# Changing a Minibinder Against a DUF317 Domain-Containing Protein

The target, from a DUF317 domain-containing protein: MNIARHIALIDELCFRPFPAEHGPSDVGFGGPGHHVAVLETGDVPVGDPARRAVTVDQFEKGRDAVYEVLASRWGDVDPWNLQTVLLRTEREEIPGPWAWLAVRSGVAWLWEVRGTGRWLAVAVADRDPADAVRLLALVTETAPP

The starting 63-residue minibinder: GIDEEAAQRVIDIAREEGADEGAELAERIKAEGDEDAMDRLLRLHDRVILSPEFNEALIRLFQ

Computed backbone of the complex, before any changes:
Amino acid sequence: MNIARHIALIDELCFRPFPAEHGPSDVGFGGPGHHVAVLETGDVPVGDPARRAVTVDQFEKGRDAVYEVLASRWGDVDPWNLQTVLLRTEREEIPGPWAWLAVRSGVAWLWEVRGTGRWLAVAVADRDPADAVRLLALVTETAPP
Amino acid sequence: GIDEEAAQRVIDIAREEGADEGAELAERIKAEGDEDAMDRLLRLHDRVILSPEFNEALIRLFQ
Repeated sequence: MNIARHIALIDELCFRPFPAEHGPSDVGFGGPGHHVAVLETGDVPVGDPARRAVTVDQFEKGRDAVYEVLASRWGDVDPWNLQTVLLRTEREEIPGPWAWLAVRSGVAWLWEVRGTGRWLAVAVADRDPADAVRLLALVTETAPP
Repeated sequence: GIDEEAAQRVIDIAREEGADEGAELAERIKAEGDEDAMDRLLRLHDRVILSPEFNEALIRLFQ
């Protein structure tokens, strides 16, 4: 796992213009008002929960390393429990990038990126056992709900 | 309708973690089914509790 490369991608996405339409990108995908960087993708077959748990643990360590660098620049933040966001989707409308993230991840670390009008969230996407584990960075101009 | 056992579990875990505002909201939910307290509890960002037991209690409470 290459933390310096992840940080460089995050830094670039904080200023990269958003795509006009939703679709794939060189770092993952994006659309109007957001970028999603897929920093890491797991290689664990469906139906092997022990191997999946090892991959989740590895990606959480990578997430924590990214956090330490970002926190040194932008300050410490508390983790954000996305289970509460997921429950809110049943009671109110939640903006697309944040609802999309809450379906896939249980927790994120979130900053408002000073001087950009953008928000950055870092998360491990592990909720769907039928999908690969991913380390994600979401950069969006949509304020968190 | 309030699942009082789930509400009590949310209260207990929030108190253990020092999340007093969350615990107070959960007590209002348990006592009165207070819809404002339900909405406010889900919007708390400052004292986020990340345990599977807390999340399970929240899921039950909001069913």

Every structure and binding effect described here is a computational prediction, not a measurement.

The target site combines a loop segment, Asp78 to Asn81, with a helical stretch bearing Gln83, Thr84, Leu87 and the positively charged Arg88 and Arg91. The binder meets it with helix 3, helix 4 and the loop between them. At the start, binder Glu35 and Asp39 form salt bridges with Arg91, while binder Leu42 and Phe62 rest against Leu87. Residues numbered above 63 always belong to the target.

## Design 1: N55E

Replacing Asn55 in helix 4 with glutamate is predicted to strengthen binding. The new side chain still touches target Gln83 but gives up the hydrogen bond to Asn81. Elsewhere, binder Asp46 gains hydrogen bonds to Asn81 and Thr84, and Met38 meets Arg91, so the benefit may be indirect. This design becomes the current lead.

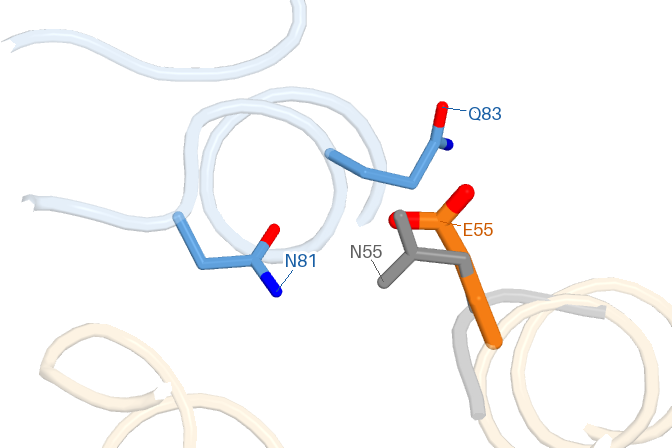
N55E, with the old side chain gray, the new one orange, and target Asn81 and Gln83 blue. Only one of the repeated predictions is pictured each time, with dashes for its possible hydrogen bonds; only those that persist from model to model count as bonds in the text.

## Design 2: V48L

With V48L in the binder's loop, predicted affinity falls sharply. Val48 hydrogen-bonds to target Asn81 through its backbone, whereas leucine only leans against that residue. The binder shifts, and Asp46 loses its links to Asn81, Thr84 and Arg88. The longer side chain may unsettle the loop.

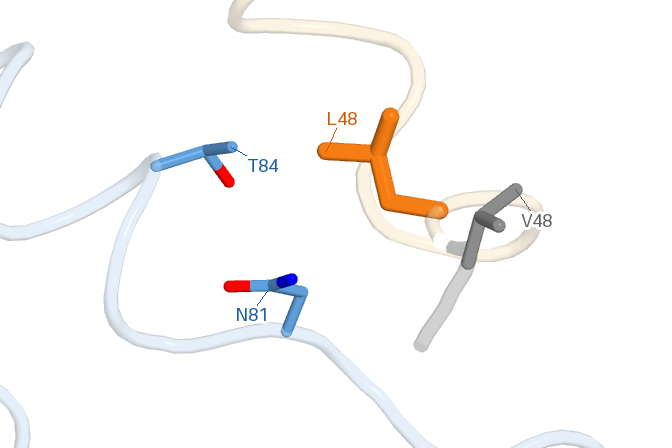
V48L beside target Asn81 and Thr84.

## Design 3: E55S

The predicted effect of E55S is strongly negative. Glutamate lies against target Gln83, but the short serine scarcely reaches it or Asn81. The binder moves, losing the Met38 and Asp46 contacts gained in design 1, which suggests that Glu55 helps set its position.

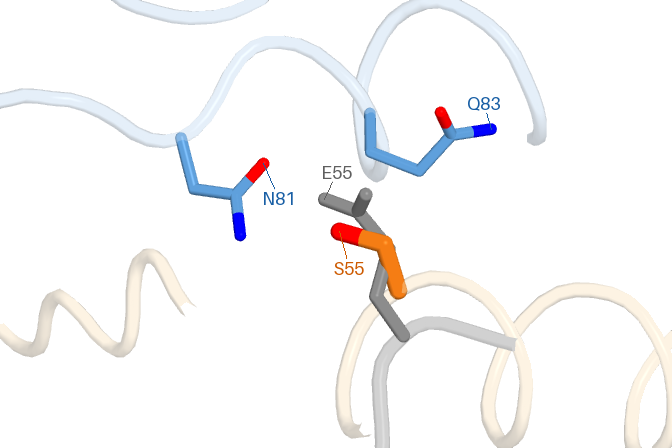
E55S with target Asn81 and Gln83.

## Design 4: G22A, H45N and F54Y

When G22A, H45N and F54Y are made together, predicted affinity rises. In helix 3, His45 only grazes the target, whereas Asn45 makes a backbone hydrogen bond to Asn81. Neighboring Asp46 adds hydrogen bonds to Thr84 and Val85, although Val48 loses its bond to Asn81.

Positions 22 (helix 2) and 54 (helix 4) have no lasting target contact before or after, though alanine generally stabilizes a helix better than glycine. No single change can be credited, and all three join N55E in the current lead.

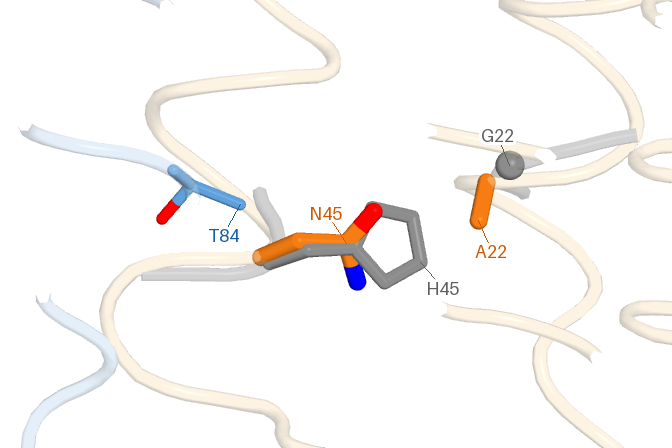
H45N and G22A, shown with target Thr84.

## Design 5: D39L, R43V and I49L

Combining D39L and R43V in helix 3 with I49L in the loop is predicted to destabilize the complex severely. In the current lead, Asp39 and Arg43 form salt bridges with target Arg91 and Glu92, respectively, and Ile49 touches Pro79 and Asn81. Nonpolar replacements cannot preserve salt bridges, but the variant cannot be placed reliably, leaving the cause uncertain.

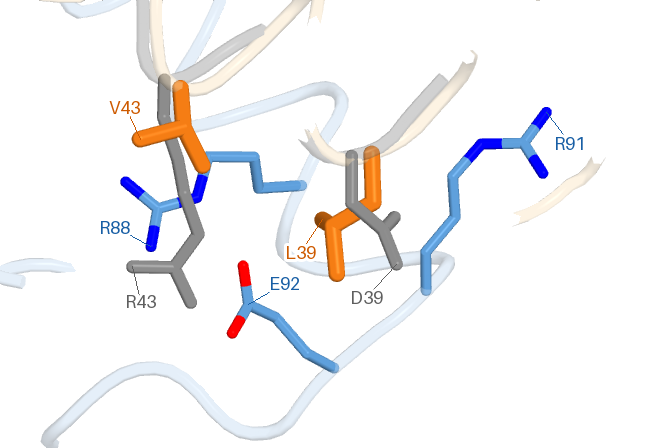
R43V and D39L with target Arg88, Arg91 and Glu92.

## Design 6: M38D

M38D, in helix 3, is predicted to weaken binding greatly. Methionine lies along target Arg91, and aspartate forms a salt bridge with it instead. Meanwhile, binder Glu35 loses its own bridge to Arg91, and Phe62 loses contact with that arginine. The new charge pair apparently displaces interactions worth more than itself.

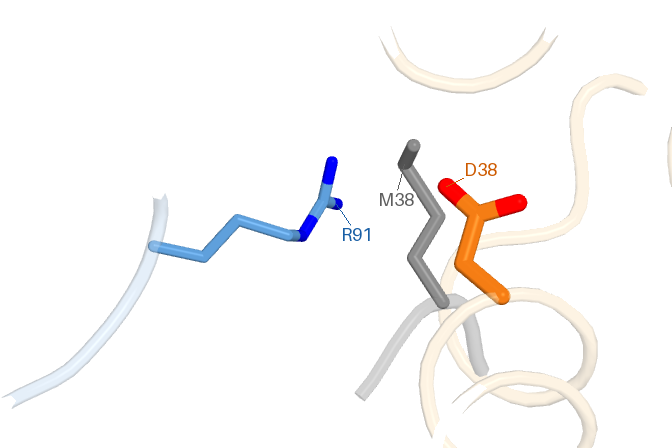
M38D next to target Arg91.

## Design 7: I49L

Predicted affinity drops steeply with I49L alone. Isoleucine rests on target Pro79 and Asn81, while leucine finds no lasting contact, and backbone-mediated hydrogen bonds at Asn45 and Asp46 disappear. Because the two side chains are isomers, shape probably matters more here than hydrophobicity.

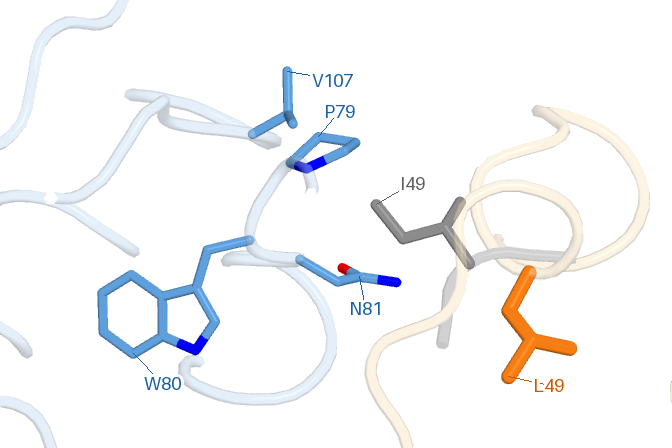
I49L with target Pro79, Trp80, Asn81 and Val107.

## Design 8: L42Y

L42Y has a large negative predicted effect. From helix 3, Leu42 nestles among target Thr84, Leu87 and Arg88. No dependable binding arrangement emerges with tyrosine, whose large ring and polar hydroxyl may not fit that space.

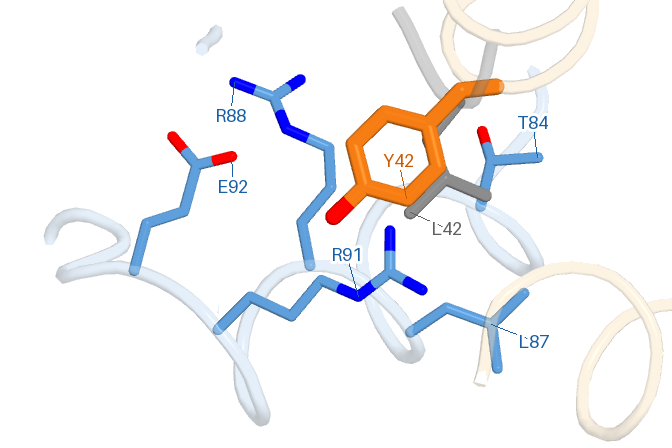
L42Y with target Thr84, Leu87, Arg88, Arg91 and Glu92.

## Design 9: R47Q

Changing Arg47 in helix 3 to glutamate is predicted to weaken binding substantially. Arginine only brushes target Asp78 and Pro79, and glutamine brushes Pro79 alone. These faint contacts do not explain so large a loss.

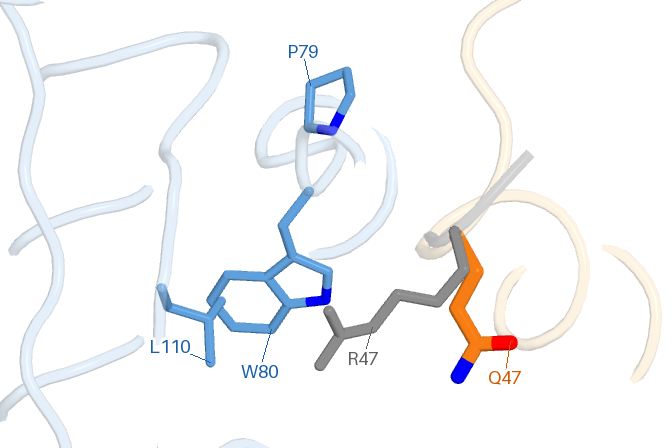
R47Q with target Pro79, Trp80 and Leu110.

## Design 10: N45G, R47V and L58H

With N45G, R47V and L58H, predicted affinity falls far below that of the current lead. Beforehand, Asn45 bonds to target Asn81, while Arg47 and, in helix 4, Leu58 only skim the target. The variant's placement is too uncertain to assign new contacts. Glycine and valine both favor helices poorly and might loosen the end of helix 3.

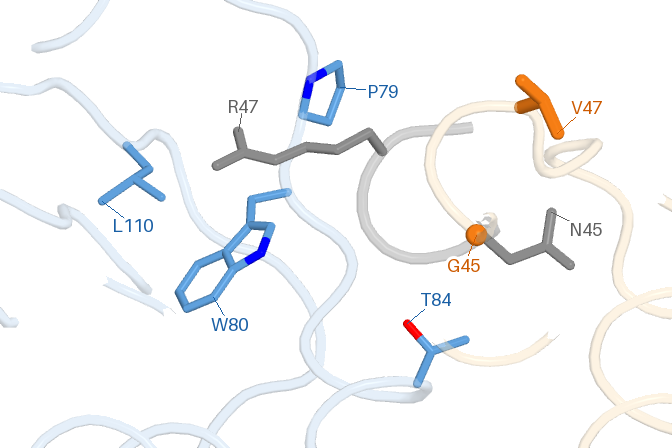
R47V and N45G laid onto the earlier design's pose, with target Pro79, Trp80, Thr84 and Leu110.

## Design 11: M38I

M38I is predicted to destabilize the complex markedly. Like methionine, isoleucine touches target Arg91, but binder Phe62 no longer does. The same contact vanishes with M38D, hinting that flexible, unbranched methionine lets both binder residues share the arginine.

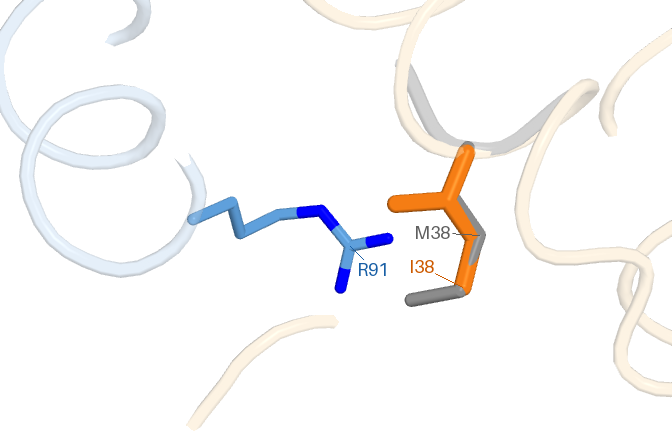
M38I beside target Arg91.

## Design 12: R47W

For R47W, the predicted effect is strongly negative. Tryptophan trades arginine's faint contacts with target Asp78 and Pro79 for a faint one with Asn81. The binder repositions, and Asn45 and Asp46 lose their backbone bonds to Asn81. Since glutamine also fares badly, arginine's charge may matter, perhaps through longer-range attraction to Asp78.

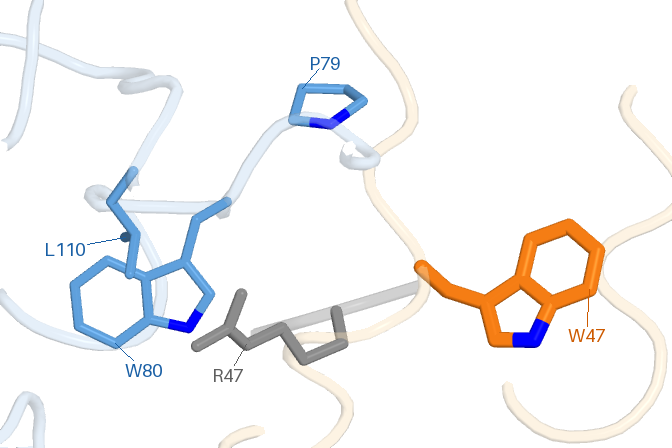
R47W with target Pro79, Trp80 and Leu110.

## Design 13: I59H

Predicted affinity falls sharply with I59H in helix 4. Isoleucine sits against target Gln83, whereas histidine meets Leu87 in a shifted complex. Binder Met38 and Asp39 both lose their interactions with Arg91. A flat, polar ring seems a poor substitute for the aliphatic side chain.

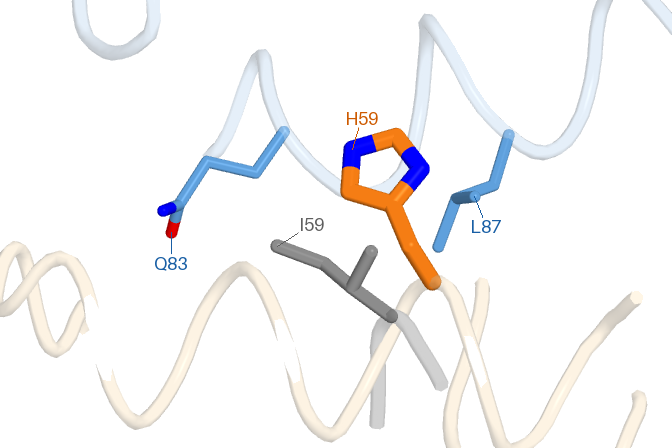
I59H with target Gln83 and Leu87.

## Design 14: E35R, E55Q and F62Y

Together, E35R, E55Q and F62Y are predicted to weaken binding greatly. In helix 3, Arg35 hardly reaches target Arg91, where glutamate made a salt bridge and a backbone hydrogen bond. Position 55, which bonds to Asn81 in the current lead, switches to Gln83, and Tyr62 keeps Leu87 but loses Arg91. The charge reversal is a plausible cause, though it is not tested alone.

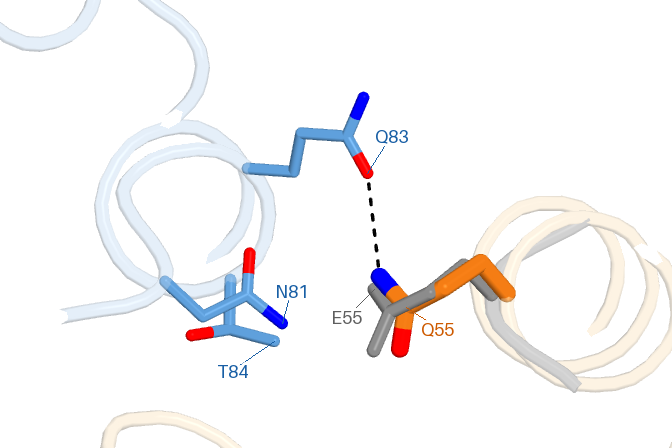
E55Q with target Asn81, Gln83 and Thr84.

## Design 15: F62T

F62T, in helix 4, brings a large fall in predicted affinity. The phenyl ring spans target Leu87 and Arg91, but threonine only grazes Leu87. The binder shifts and Asp46 loses its backbone bonds to Asn81 and Thr84, suggesting that the ring braces the wider interface.

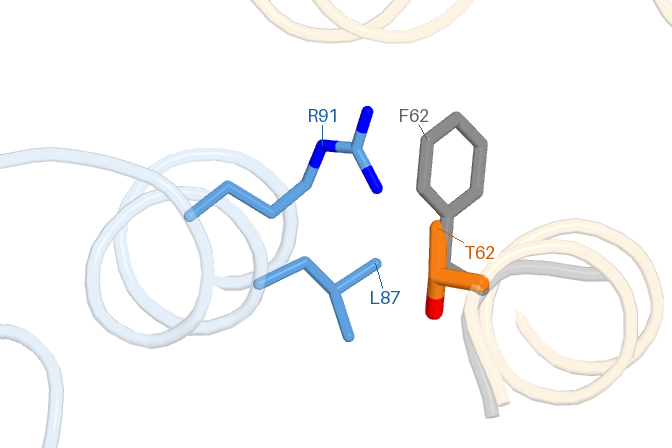
F62T beside target Leu87 and Arg91.

## Design 16: E35L, R43D and N45I

The helix 3 changes E35L, R43D and N45I are predicted to destabilize the complex severely. The original residues bond to target Arg91, Glu92 and Asn81, respectively, and the variant yields no trustworthy arrangement for comparison. Asp43 might attract Arg88, but it could also repel Glu92, and Leu35 cannot form a salt bridge.

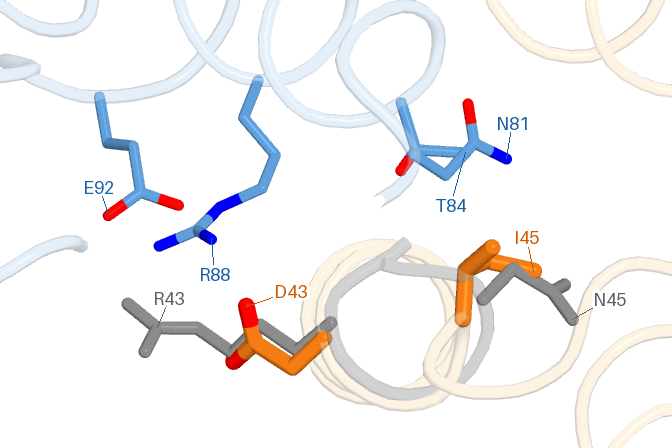
N45I and R43D laid onto the earlier design's pose, with target Asn81, Thr84, Arg88 and Glu92.

## Design 17: I11R, M38K and I49V

The combined predicted effect of I11R, M38K and I49V is strongly negative. Position 11, in helix 1, has no persistent target contact either way. Lys38 still touches target Arg91 but brings like charges together, and the smaller Val49 keeps Pro79 while losing Asn81. Hydrogen bonds at Asn45 and Asp46 vanish as they do with I49L, so position 49 may contribute.

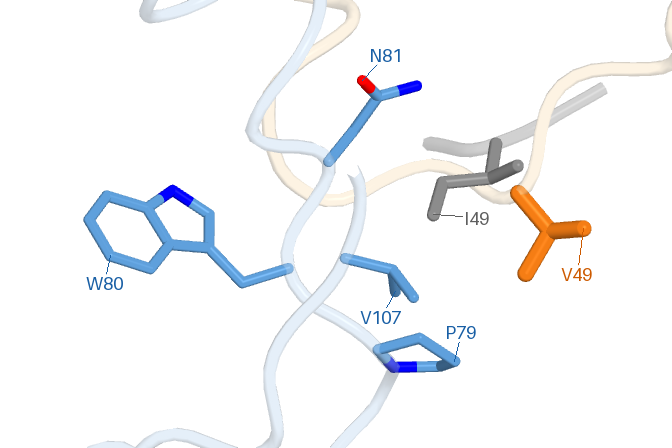
I49V with target Pro79, Trp80, Asn81 and Val107.

## Design 18: R43H, D46N and E55V

With R43H, D46N and E55V, predicted affinity drops steeply. His43 hydrogen-bonds to target Arg88 and Glu92 but lacks arginine's salt bridge, and Val55 exchanges the Asn81 bond for contact with Gln83. Asn46 abandons aspartate's network with Asn81, Thr84, Val85 and Arg88, merely skimming Asp78 to Trp80. That loss probably matters, although the changes cannot be separated.

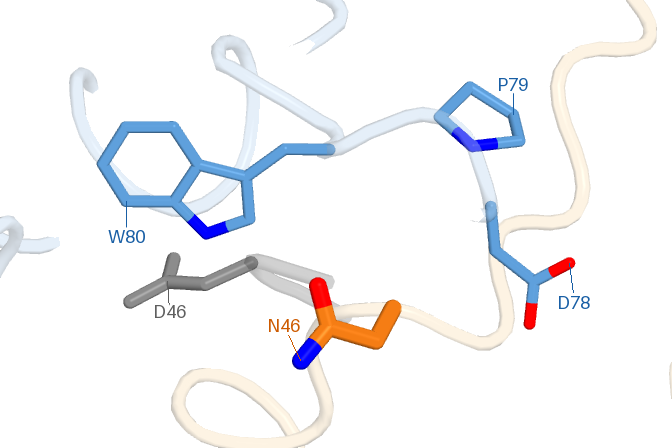
D46N, with the old binder laid onto the new pose, near target Asp78, Pro79 and Trp80.

## The final design

Design 4 is the best overall. It carries G22A, H45N, F54Y and N55E, its modelled interface is confident, and its predicted affinity is far above that of the starting binder.

Its sequence: GIDEEAAQRVIDIAREEGADEAAELAERIKAEGDEDAMDRLLRLNDRVILSPEYEEALIRLFQ

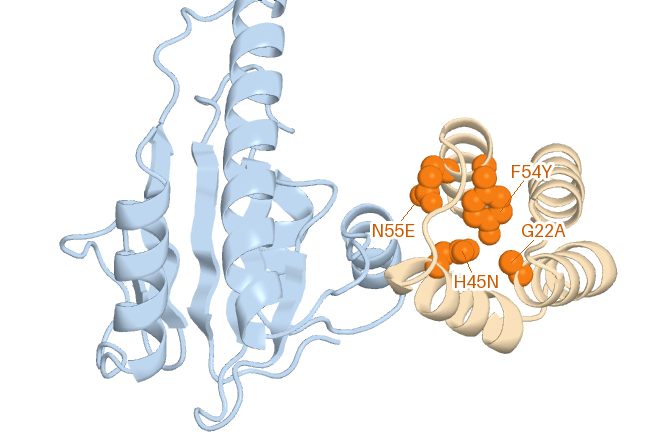
The final complex, with the target pale blue, the binder pale orange, and side chains that differ from the start as orange spheres.

## What this target wants from a binder

The predictions favor acidic side chains facing the target's arginines: Glu35 and Asp39 for Arg91, and Asp46 for Arg88, with binder Arg43 pairing with Glu92. Asp46 also anchors hydrogen bonds to Asn81, Thr84 and Val85, joined at Asn81 by Glu55 and the backbone of Asn45.

Around these, they favor closely fitted nonpolar groups: flexible Met38 along Arg91, Leu42 among Thr84, Leu87 and Arg88, Ile49 on Pro79 and Asn81, Ile59 against Gln83, and aromatic Phe62 across Leu87 and Arg91. Arg47 and Val48 are worth retaining despite having little direct contact.

They disfavor a charge at position 38, a bulky ring at 42, a polar ring at 59, and small side chains at 55 or 62. Even conservative changes such as M38I, V48L and I49L are predicted to weaken binding greatly, so side-chain shape deserves as much care as chemical class.